The target is an HTH hxlR-type domain-containing protein from bacteria.

Target sequence: MGKNLPACPVETTLMLISDRWKVLIIRDLLDGTKRFGELKKSVGDISQKVLTANLRSMEECGLLTRKVFPEVPPRVEYTLTETGYSLKPVLDAMMEWGTAYKQKSSN

Starting minibinder sequence: MNYSKEQILATIKYLIKEAKEVEDDEESKEILKEVEKLYEKFKKGEISEREVAERIVELAKHEDNDAYKLLRDFMKELLQ

The two are predicted to dock like this:
Amino acid sequence: MGKNLPACPVETTLMLISDRWKVLIIRDLLDGTKRFGELKKSVGDISQKVLTANLRSMEECGLLTRKVFPEVPPRVEYTLTETGYSLKPVLDAMMEWGTAYKQKSSN
Amino acid sequence: MNYSKEQILATIKYLIKEAKEVEDDEESKEILKEVEKLYEKFKKGEISEREVAERIVELAKHEDNDAYKLLRDFMKELLQ
Repeated sequence: MGKNLPACPVETTLMLISDRWKVLIIRDLLDGTKRFGELKKSVGDISQKVLTANLRSMEECGLLTRKVFPEVPPRVEYTLTETGYSLKPVLDAMMEWGTAYKQKSSN
Repeated sequence: MNYSKEQILATIKYLIKEAKEVEDDEESKEILKEVEKLYEKFKKGEISEREVAERIVELAKHEDNDAYKLLRDFMKELLQ
């Protein structure tokens, strides 16, 4: 990809995952390949149109692949790329911080 | 690619089921109802393979989820 990246590395990461949906989609793909309906169910509270747009954007950015299996009936599967999977430590940090925040807020 | 009528019916039926699992807006629900009507007409022999393919492609032309994309692509393959 020959696009200009921001000077700030944090901003570069945000360009890839700034949408709450993209982070949740990555979370749900960390343990393996999923199809559209599985993702819609596991991410929760996402419309089919929003999920479609996010998956397309993530594929274009190289975070996941969409693979069509030419069988009858056909199926489509989504799998993280190496780049997408390499965001796991970022998601882990977000989870740890969010867990602590929720405990303070519930008190 | 040459598909039997049984293969085409099974594929449409499967993709209808996939679309039902994810549909969450009235426009998509209405499109799916029309696809189901075309499926039944094709099953009964009331419309041809070409006609069912043409009509489904038109109905689903603006739908972007995987079930509709697969359905549209499969129908387009039937049309060559």

All structures and changes in binding described here are computed from predicted interfaces rather than measured.

The first round makes two swaps in the binder, p.Thr11Ala and p.Asp64Glu. Thr11, in helix 1, rests against target Pro73, while the loop residue Asp64 forms a salt bridge with target Arg56. The pair is predicted to impair binding, so the starting design remains the current lead. No reliable pose emerges, but alanine may be too small to cover the proline ring.

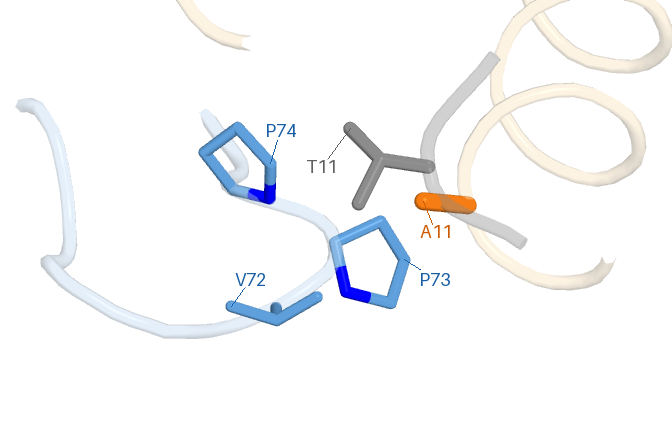
The p.Thr11Ala swap, with the old side chain gray, the new one orange and target Val72, Pro73 and Pro74 blue. Dashes in these pictures mark polar contacts in a single prediction; the text follows the consensus of the predictions, so the two can differ.

Next come p.Asp24Glu, p.Ser28Asp and p.Leu70Asp. The binder's loop residue Asp24 pairs with target Lys40 and lies against Ser47 and Gln48. Binder Ser28 hydrogen-bonds to that glutamine, and Leu70, in helix 4, covers target Pro74, Arg75 and Val76. Predicted binding is essentially unchanged, and the swaps are dropped. The variant's placement is uncertain, and the contacts do not explain why such different chemistry costs so little.

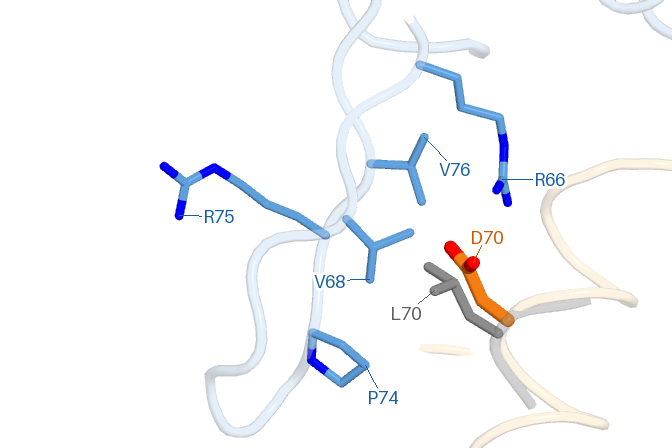
The p.Leu70Asp swap laid onto the earlier pose, with target Arg66, Val68, Pro74, Arg75 and Val76.

The third round combines p.Glu23Val with p.Asp64Glu, both in binder loops. Glu23 only grazes target Gln48, and Asp64 pairs with target Arg56. This variant is predicted to improve binding greatly and becomes the current lead. Val23 still grazes the glutamine and Glu64 keeps the salt bridge, so the contacts leave the gain unexplained. Since Glu64 also appears in the first round, the contrast points to gaining Val23, keeping Thr11, or both.

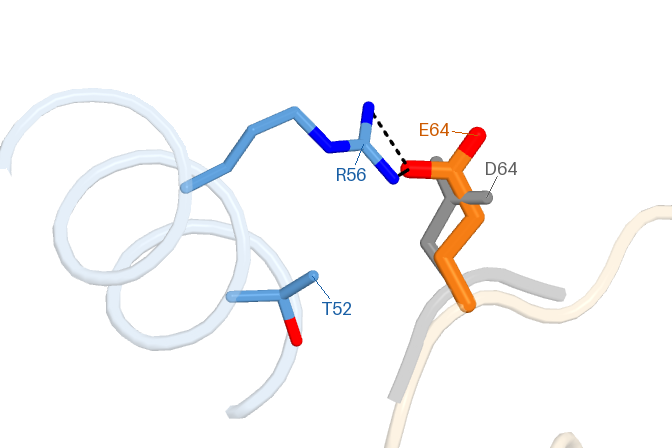
The p.Asp64Glu swap beside target Thr52 and Arg56.

With p.Glu64Asn and p.Phe74Asp, the binder exchanges the acid paired with target Arg56 and a helix 4 ring that brushes target Val72. The swaps are predicted to impair binding. The binder adopts a different pose, in which Asn64 has no stable partner and Asp74 forms a salt bridge with target Arg66. The new charge pair may not make up for the old one.

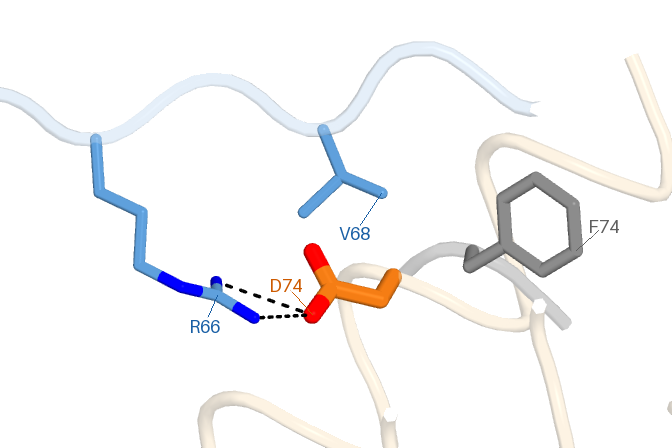
The p.Phe74Asp swap near target Arg66 and Val68, with the old binder laid onto the new pose.

Round five applies p.Thr11Ala and p.Ser28Asp, at residues that respectively touch target Pro73 and hydrogen-bond to target Gln48. Together they are predicted to impair binding severely, and no dependable pose is found. Both rounds containing Ala11 fare worse, which suggests that threonine's packing matters, although neither tests it alone.

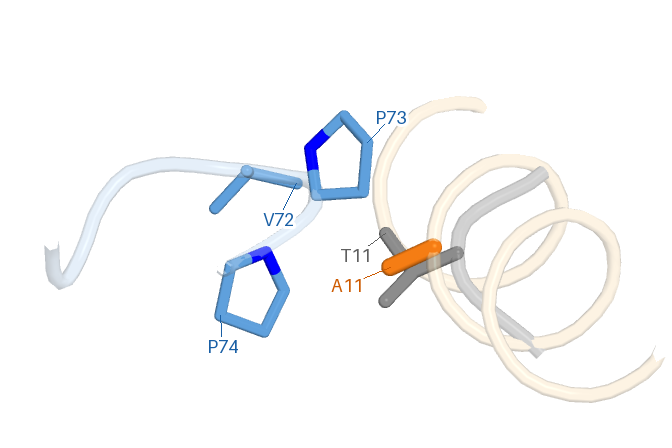
The p.Thr11Ala swap facing target Val72, Pro73 and Pro74.

The following swaps are p.Asn65Phe and p.Leu70Ser. Binder Asn65 sits in a loop against target Phe36 and Gln48, hydrogen-bonding to the latter, while Leu70 covers target Pro74 through Val76. The prediction is that they strongly impair binding. Phe65 keeps the packing without the hydrogen bond, and Ser70 scarcely reaches target Pro74 and Val76. Binder Asp66 also loses touch with target Phe36. Reduced nonpolar contact may outweigh the interactions gained elsewhere with target Arg35 and Lys49.

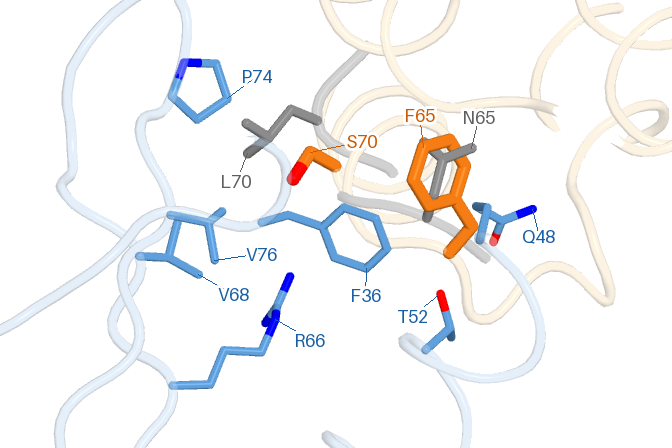
The p.Asn65Phe and p.Leu70Ser swaps among target residues including Phe36, Gln48, Pro74 and Val76.

Round seven introduces p.Asp24His and p.Glu27Trp. Binder Asp24 bridges to target Lys40 and hydrogen-bonds to the backbone of target Gln48, whereas Glu27, in helix 2, has no consistent contact. These swaps are predicted to impair binding. The pose shifts, and neither new ring settles on the target. Histidine lacks the negative charge that suits the lysine, so the loop probably loses an anchor.

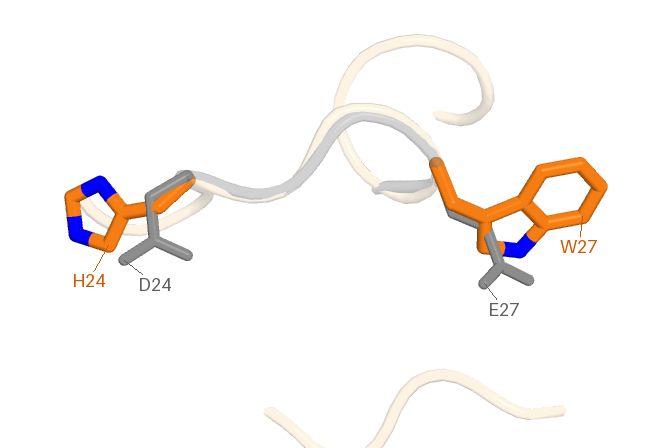
The p.Asp24His and p.Glu27Trp swaps, with the old binder laid onto the new pose and no target residue close enough to draw.

Three swaps in helix 4 follow: p.Lys69Tyr, p.Leu70Ile and p.Phe74Tyr. Lys69 lies near the like charges of target Arg56 and Arg66, Leu70 covers the patch around target Val76, and Phe74 skims target Val72. The set is predicted to impair binding sharply, leaving no trustworthy pose. Any relief of repulsion may be outweighed by tyrosine's bulk or by isoleucine's branching close to the backbone.

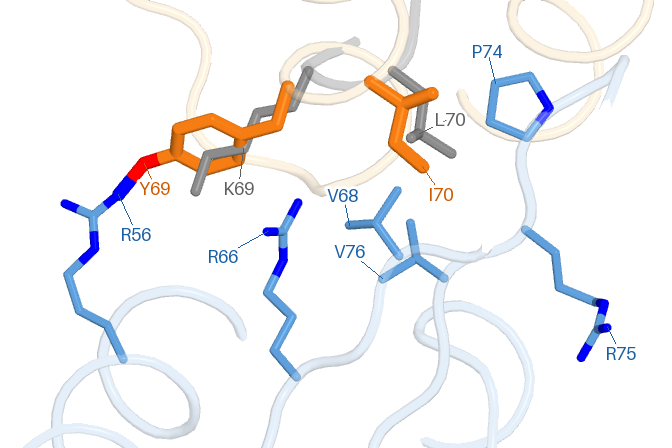
The p.Leu70Ile and p.Lys69Tyr swaps with target Arg56, Arg66, Val68 and Pro74 through Val76.

Round nine brings p.Tyr14Phe, p.Val22Phe and p.Asp66Glu. In helix 1, Tyr14 meets target Pro73 and Val22 meets target Phe36 and Lys40. Binder Asp66 nestles against target Phe36, Val76 and Tyr78, hydrogen-bonding to that tyrosine and pairing with target Arg66. The swaps are predicted to impair binding by a wide margin. With the pose unresolved, crowding from the larger residues at 22 and 66 is only a plausible cause.

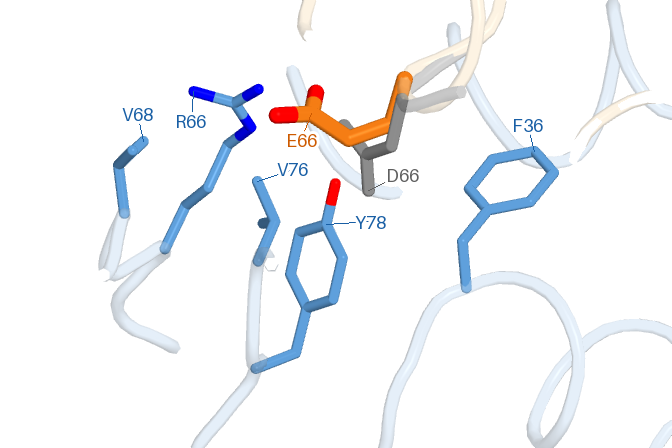
The p.Asp66Glu swap laid onto the earlier pose, with target Phe36, Arg66, Val68, Val76 and Tyr78.

In round ten, p.Tyr14Ile replaces the ring on target Pro73, and p.Asp24Asn replaces the acid paired with target Lys40. Predicted binding is heavily impaired, and the binder cannot be placed reliably. Asparagine keeps aspartate's size but cannot form a salt bridge, and isoleucine offers proline no flat aromatic face. Either loss could be responsible.

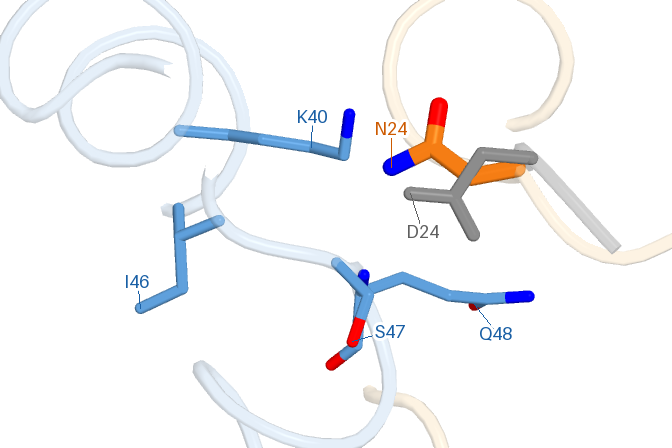
The p.Asp24Asn swap laid onto the earlier pose, near target Lys40, Ile46, Ser47 and Gln48.

The pair p.Tyr14Asn and p.Leu70Phe alters binder residues that cover adjoining parts of the target, Pro73 and Pro74 through Val76 respectively. It is predicted to impair binding greatly. No clear pose results, but asparagine presumably offers too little nonpolar surface, while a rigid phenyl ring may not fit where leucine does.

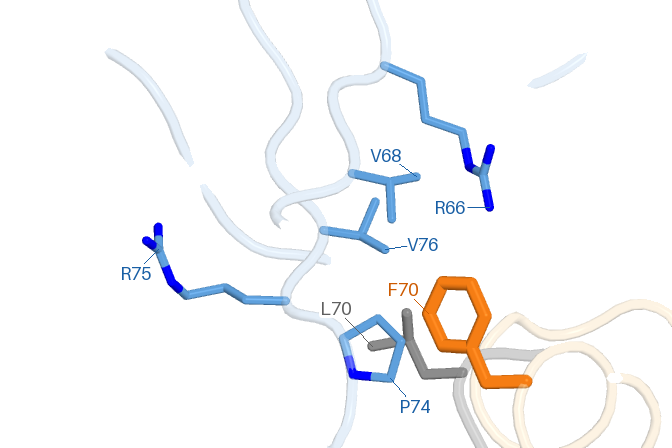
The p.Leu70Phe swap beside target Arg66, Val68 and Pro74 through Val76.

Round twelve places p.Ala10Glu and p.Leu15Gln in helix 1, where Ala10 has no lasting contact and Leu15 leans on target Pro74. The combination is predicted to improve binding and is carried forward as the current lead. Glu10 reaches target Pro73, and Gln15 hydrogen-bonds to the backbone of target Pro74. Binder Gln7 also gains contact with target Val72, and binder Glu21 pairs with target Arg35. Broader engagement of the helix may explain the gain.

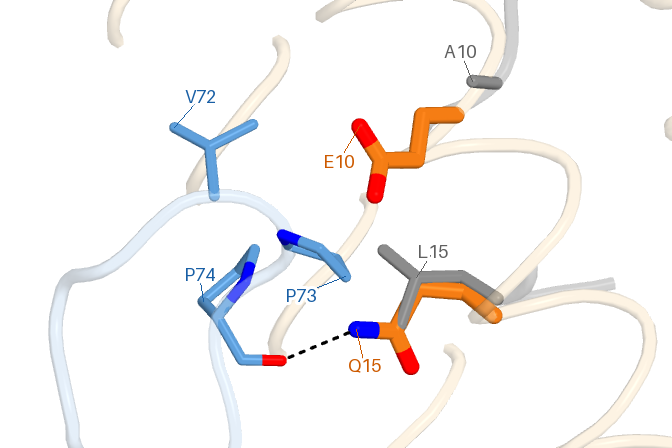
The p.Leu15Gln and p.Ala10Glu swaps along target Val72, Pro73 and Pro74.

On this background, p.Glu10Arg and p.Asp24Ser replace two acids, one touching target Pro73 and the other holding target Lys40 and Gln48. They are predicted to impair binding severely, with no credible pose. Making the binder more positive probably suits this lysine- and arginine-rich surface poorly.

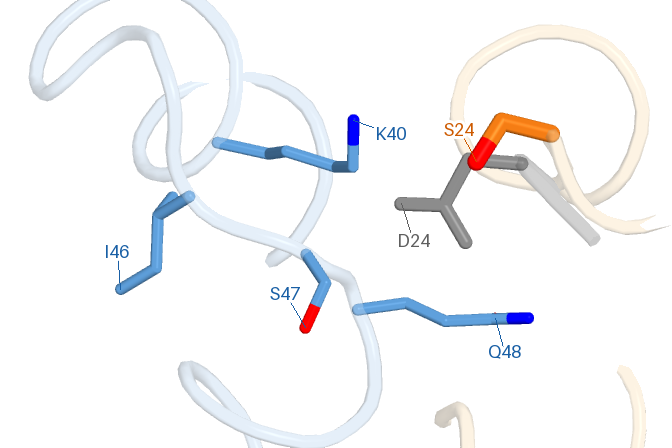
The p.Asp24Ser swap near target Lys40, Ile46, Ser47 and Gln48.

Round fourteen tests p.Gln15Trp and p.Leu70Tyr. Both original residues meet target Pro74, Gln15 through a hydrogen bond to its backbone and Leu70 through packing. The swaps are expected to impair binding strongly. The new contacts are uncertain, though two large aromatics converging on one proline could force the surfaces apart.

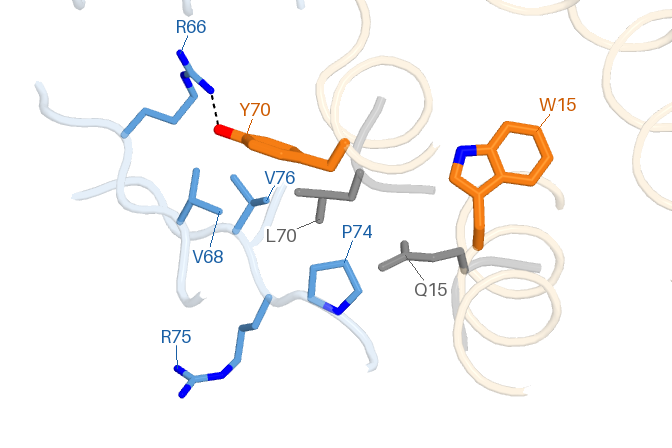
The p.Leu70Tyr and p.Gln15Trp swaps with target Arg66, Val68 and Pro74 through Val76.

The next round joins the reversion p.Gln15Leu to p.Asn65Leu and p.Lys69Val. In the current lead, Gln15 bonds to the backbone of target Pro74, Asn65 bonds to target Gln48, and Lys69 sits near positively charged target Arg66. The trio is predicted to improve binding and takes over as the current lead. Leu15 again rests on target Pro74, Leu65 fits against target Phe36 and Gln48, and Val69 lightly contacts target Arg66. Elsewhere, binder Tyr14 gains a hydrogen bond to target Arg35 and binder Glu27 pairs with target Lys49, while the contacts of binder Gln7, Glu10 and Glu21 lapse. Added nonpolar packing and reduced repulsion are likely contributors, but their shares cannot be separated.

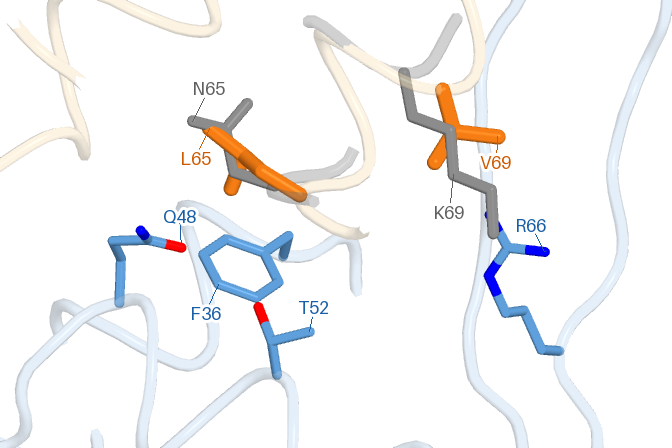
The p.Asn65Leu and p.Lys69Val swaps beside target Phe36, Gln48, Thr52 and Arg66.

Round sixteen makes p.Tyr14Thr, p.Ser28Arg and p.Leu70Tyr. Binder Tyr14 engages target Arg35 and Pro73, Ser28 bonds to target Gln48, and Leu70 covers target Pro74 through Val76. Binding is predicted to be greatly impaired, and the pose is indeterminate. Threonine probably cannot span both of tyrosine's partners, and the other two replacements may be too large.

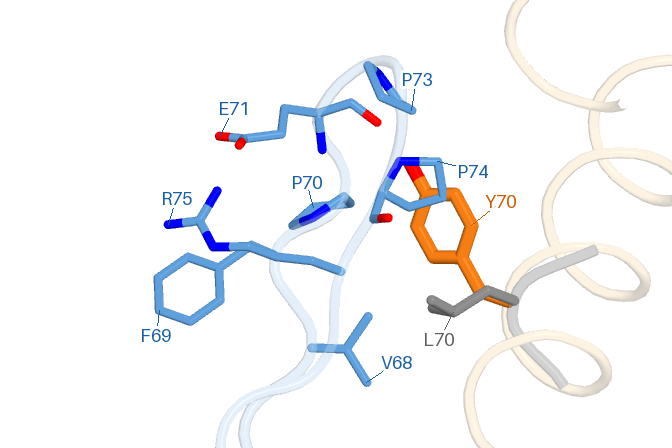
The p.Leu70Tyr swap laid onto the earlier pose, near target residues including Val68, Phe69, Pro74 and Arg75.

Another triple consists of p.Asp24Asn, p.Leu65Ser and p.Leu70Tyr. It replaces the partner of target Lys40 and the leucines lying on target Phe36 and Val76. These swaps are predicted to impair binding drastically. No pose is reliable, but losing a salt bridge while disturbing two nonpolar contacts would plausibly loosen several parts of the interface.

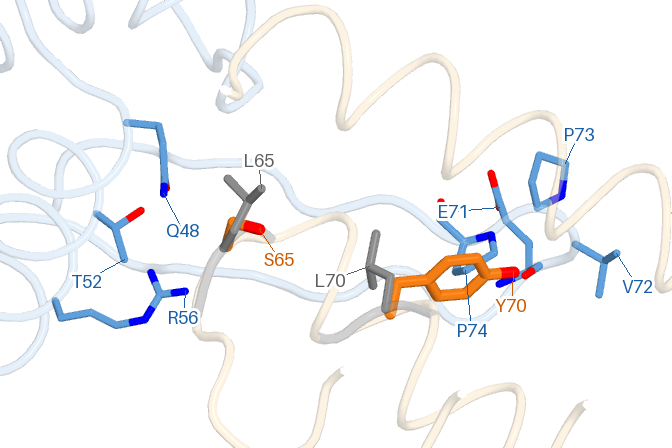
The p.Leu70Tyr and p.Leu65Ser swaps laid onto the earlier pose, with target Gln48, Thr52, Arg56 and Glu71 through Pro74.

Round eighteen pairs p.Asp24Gly with p.Glu64Asp. Binder Asp24 engages target Lys40, Ser47 and Gln48, while Glu64 now hydrogen-bonds through its backbone to target Arg56. The variant is predicted to impair binding and is set aside. Asp64 preserves that bond, and binder Val22 gains contact with target Gln48. Gly24 makes only a backbone hydrogen bond to the same glutamine, so the missing salt bridge and packing at 24 are the likelier cause.

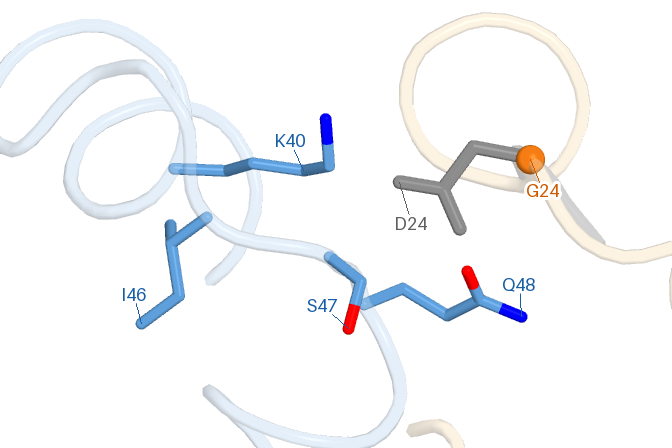
The p.Asp24Gly swap beside target Lys40, Ile46, Ser47 and Gln48.

The best design overall comes from round fifteen. It carries p.Ala10Glu, p.Glu23Val, p.Asp64Glu, p.Asn65Leu and p.Lys69Val, which together are predicted to improve binding greatly over the start, with a confidently modelled interface.

Final minibinder sequence: MNYSKEQILETIKYLIKEAKEVVDDEESKEILKEVEKLYEKFKKGEISEREVAERIVELAKHEELDAYVLLRDFMKELLQ

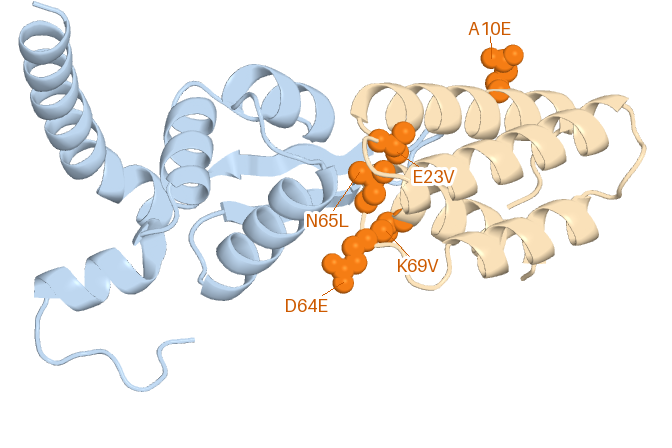
The whole final complex, with the target pale blue, the binder pale orange and side chains that differ from the start as orange spheres.

Against this target, the predictions favor acids facing its basic residues and closely fitted side chains on its nonpolar patches. Binder Asp24 pairs with target Lys40, Asp66 with target Arg56 and Arg66, Glu18 with target Arg35, and Glu27 with target Lys49. The binder's short polar Asp24, Asp25 and Ser28 hydrogen-bond to target Gln48. Aliphatic Val22 and Leu65 cover target Phe36, while binder Tyr3, Thr11, Tyr14, Leu15 and Leu70 line the target stretch from Val72 to Val76. Val23 with Glu64 is favored for reasons the contacts do not reveal, and an uncharged Val69 is favored alongside the leucines at 15 and 65.

The predictions disfavor removing the binder's acid at 24, shrinking Thr11, adding positive charge or bulky aromatics at the interface, and replacing Tyr14 or Leu70. Only the early variant containing Glu24 and Asp70 replaces that leucine without a predicted cost, and its pose is uncertain. Because every round changes several residues, these preferences are inferred from combinations, and they are firmest at the repeatedly varied binder positions 14, 24 and 70.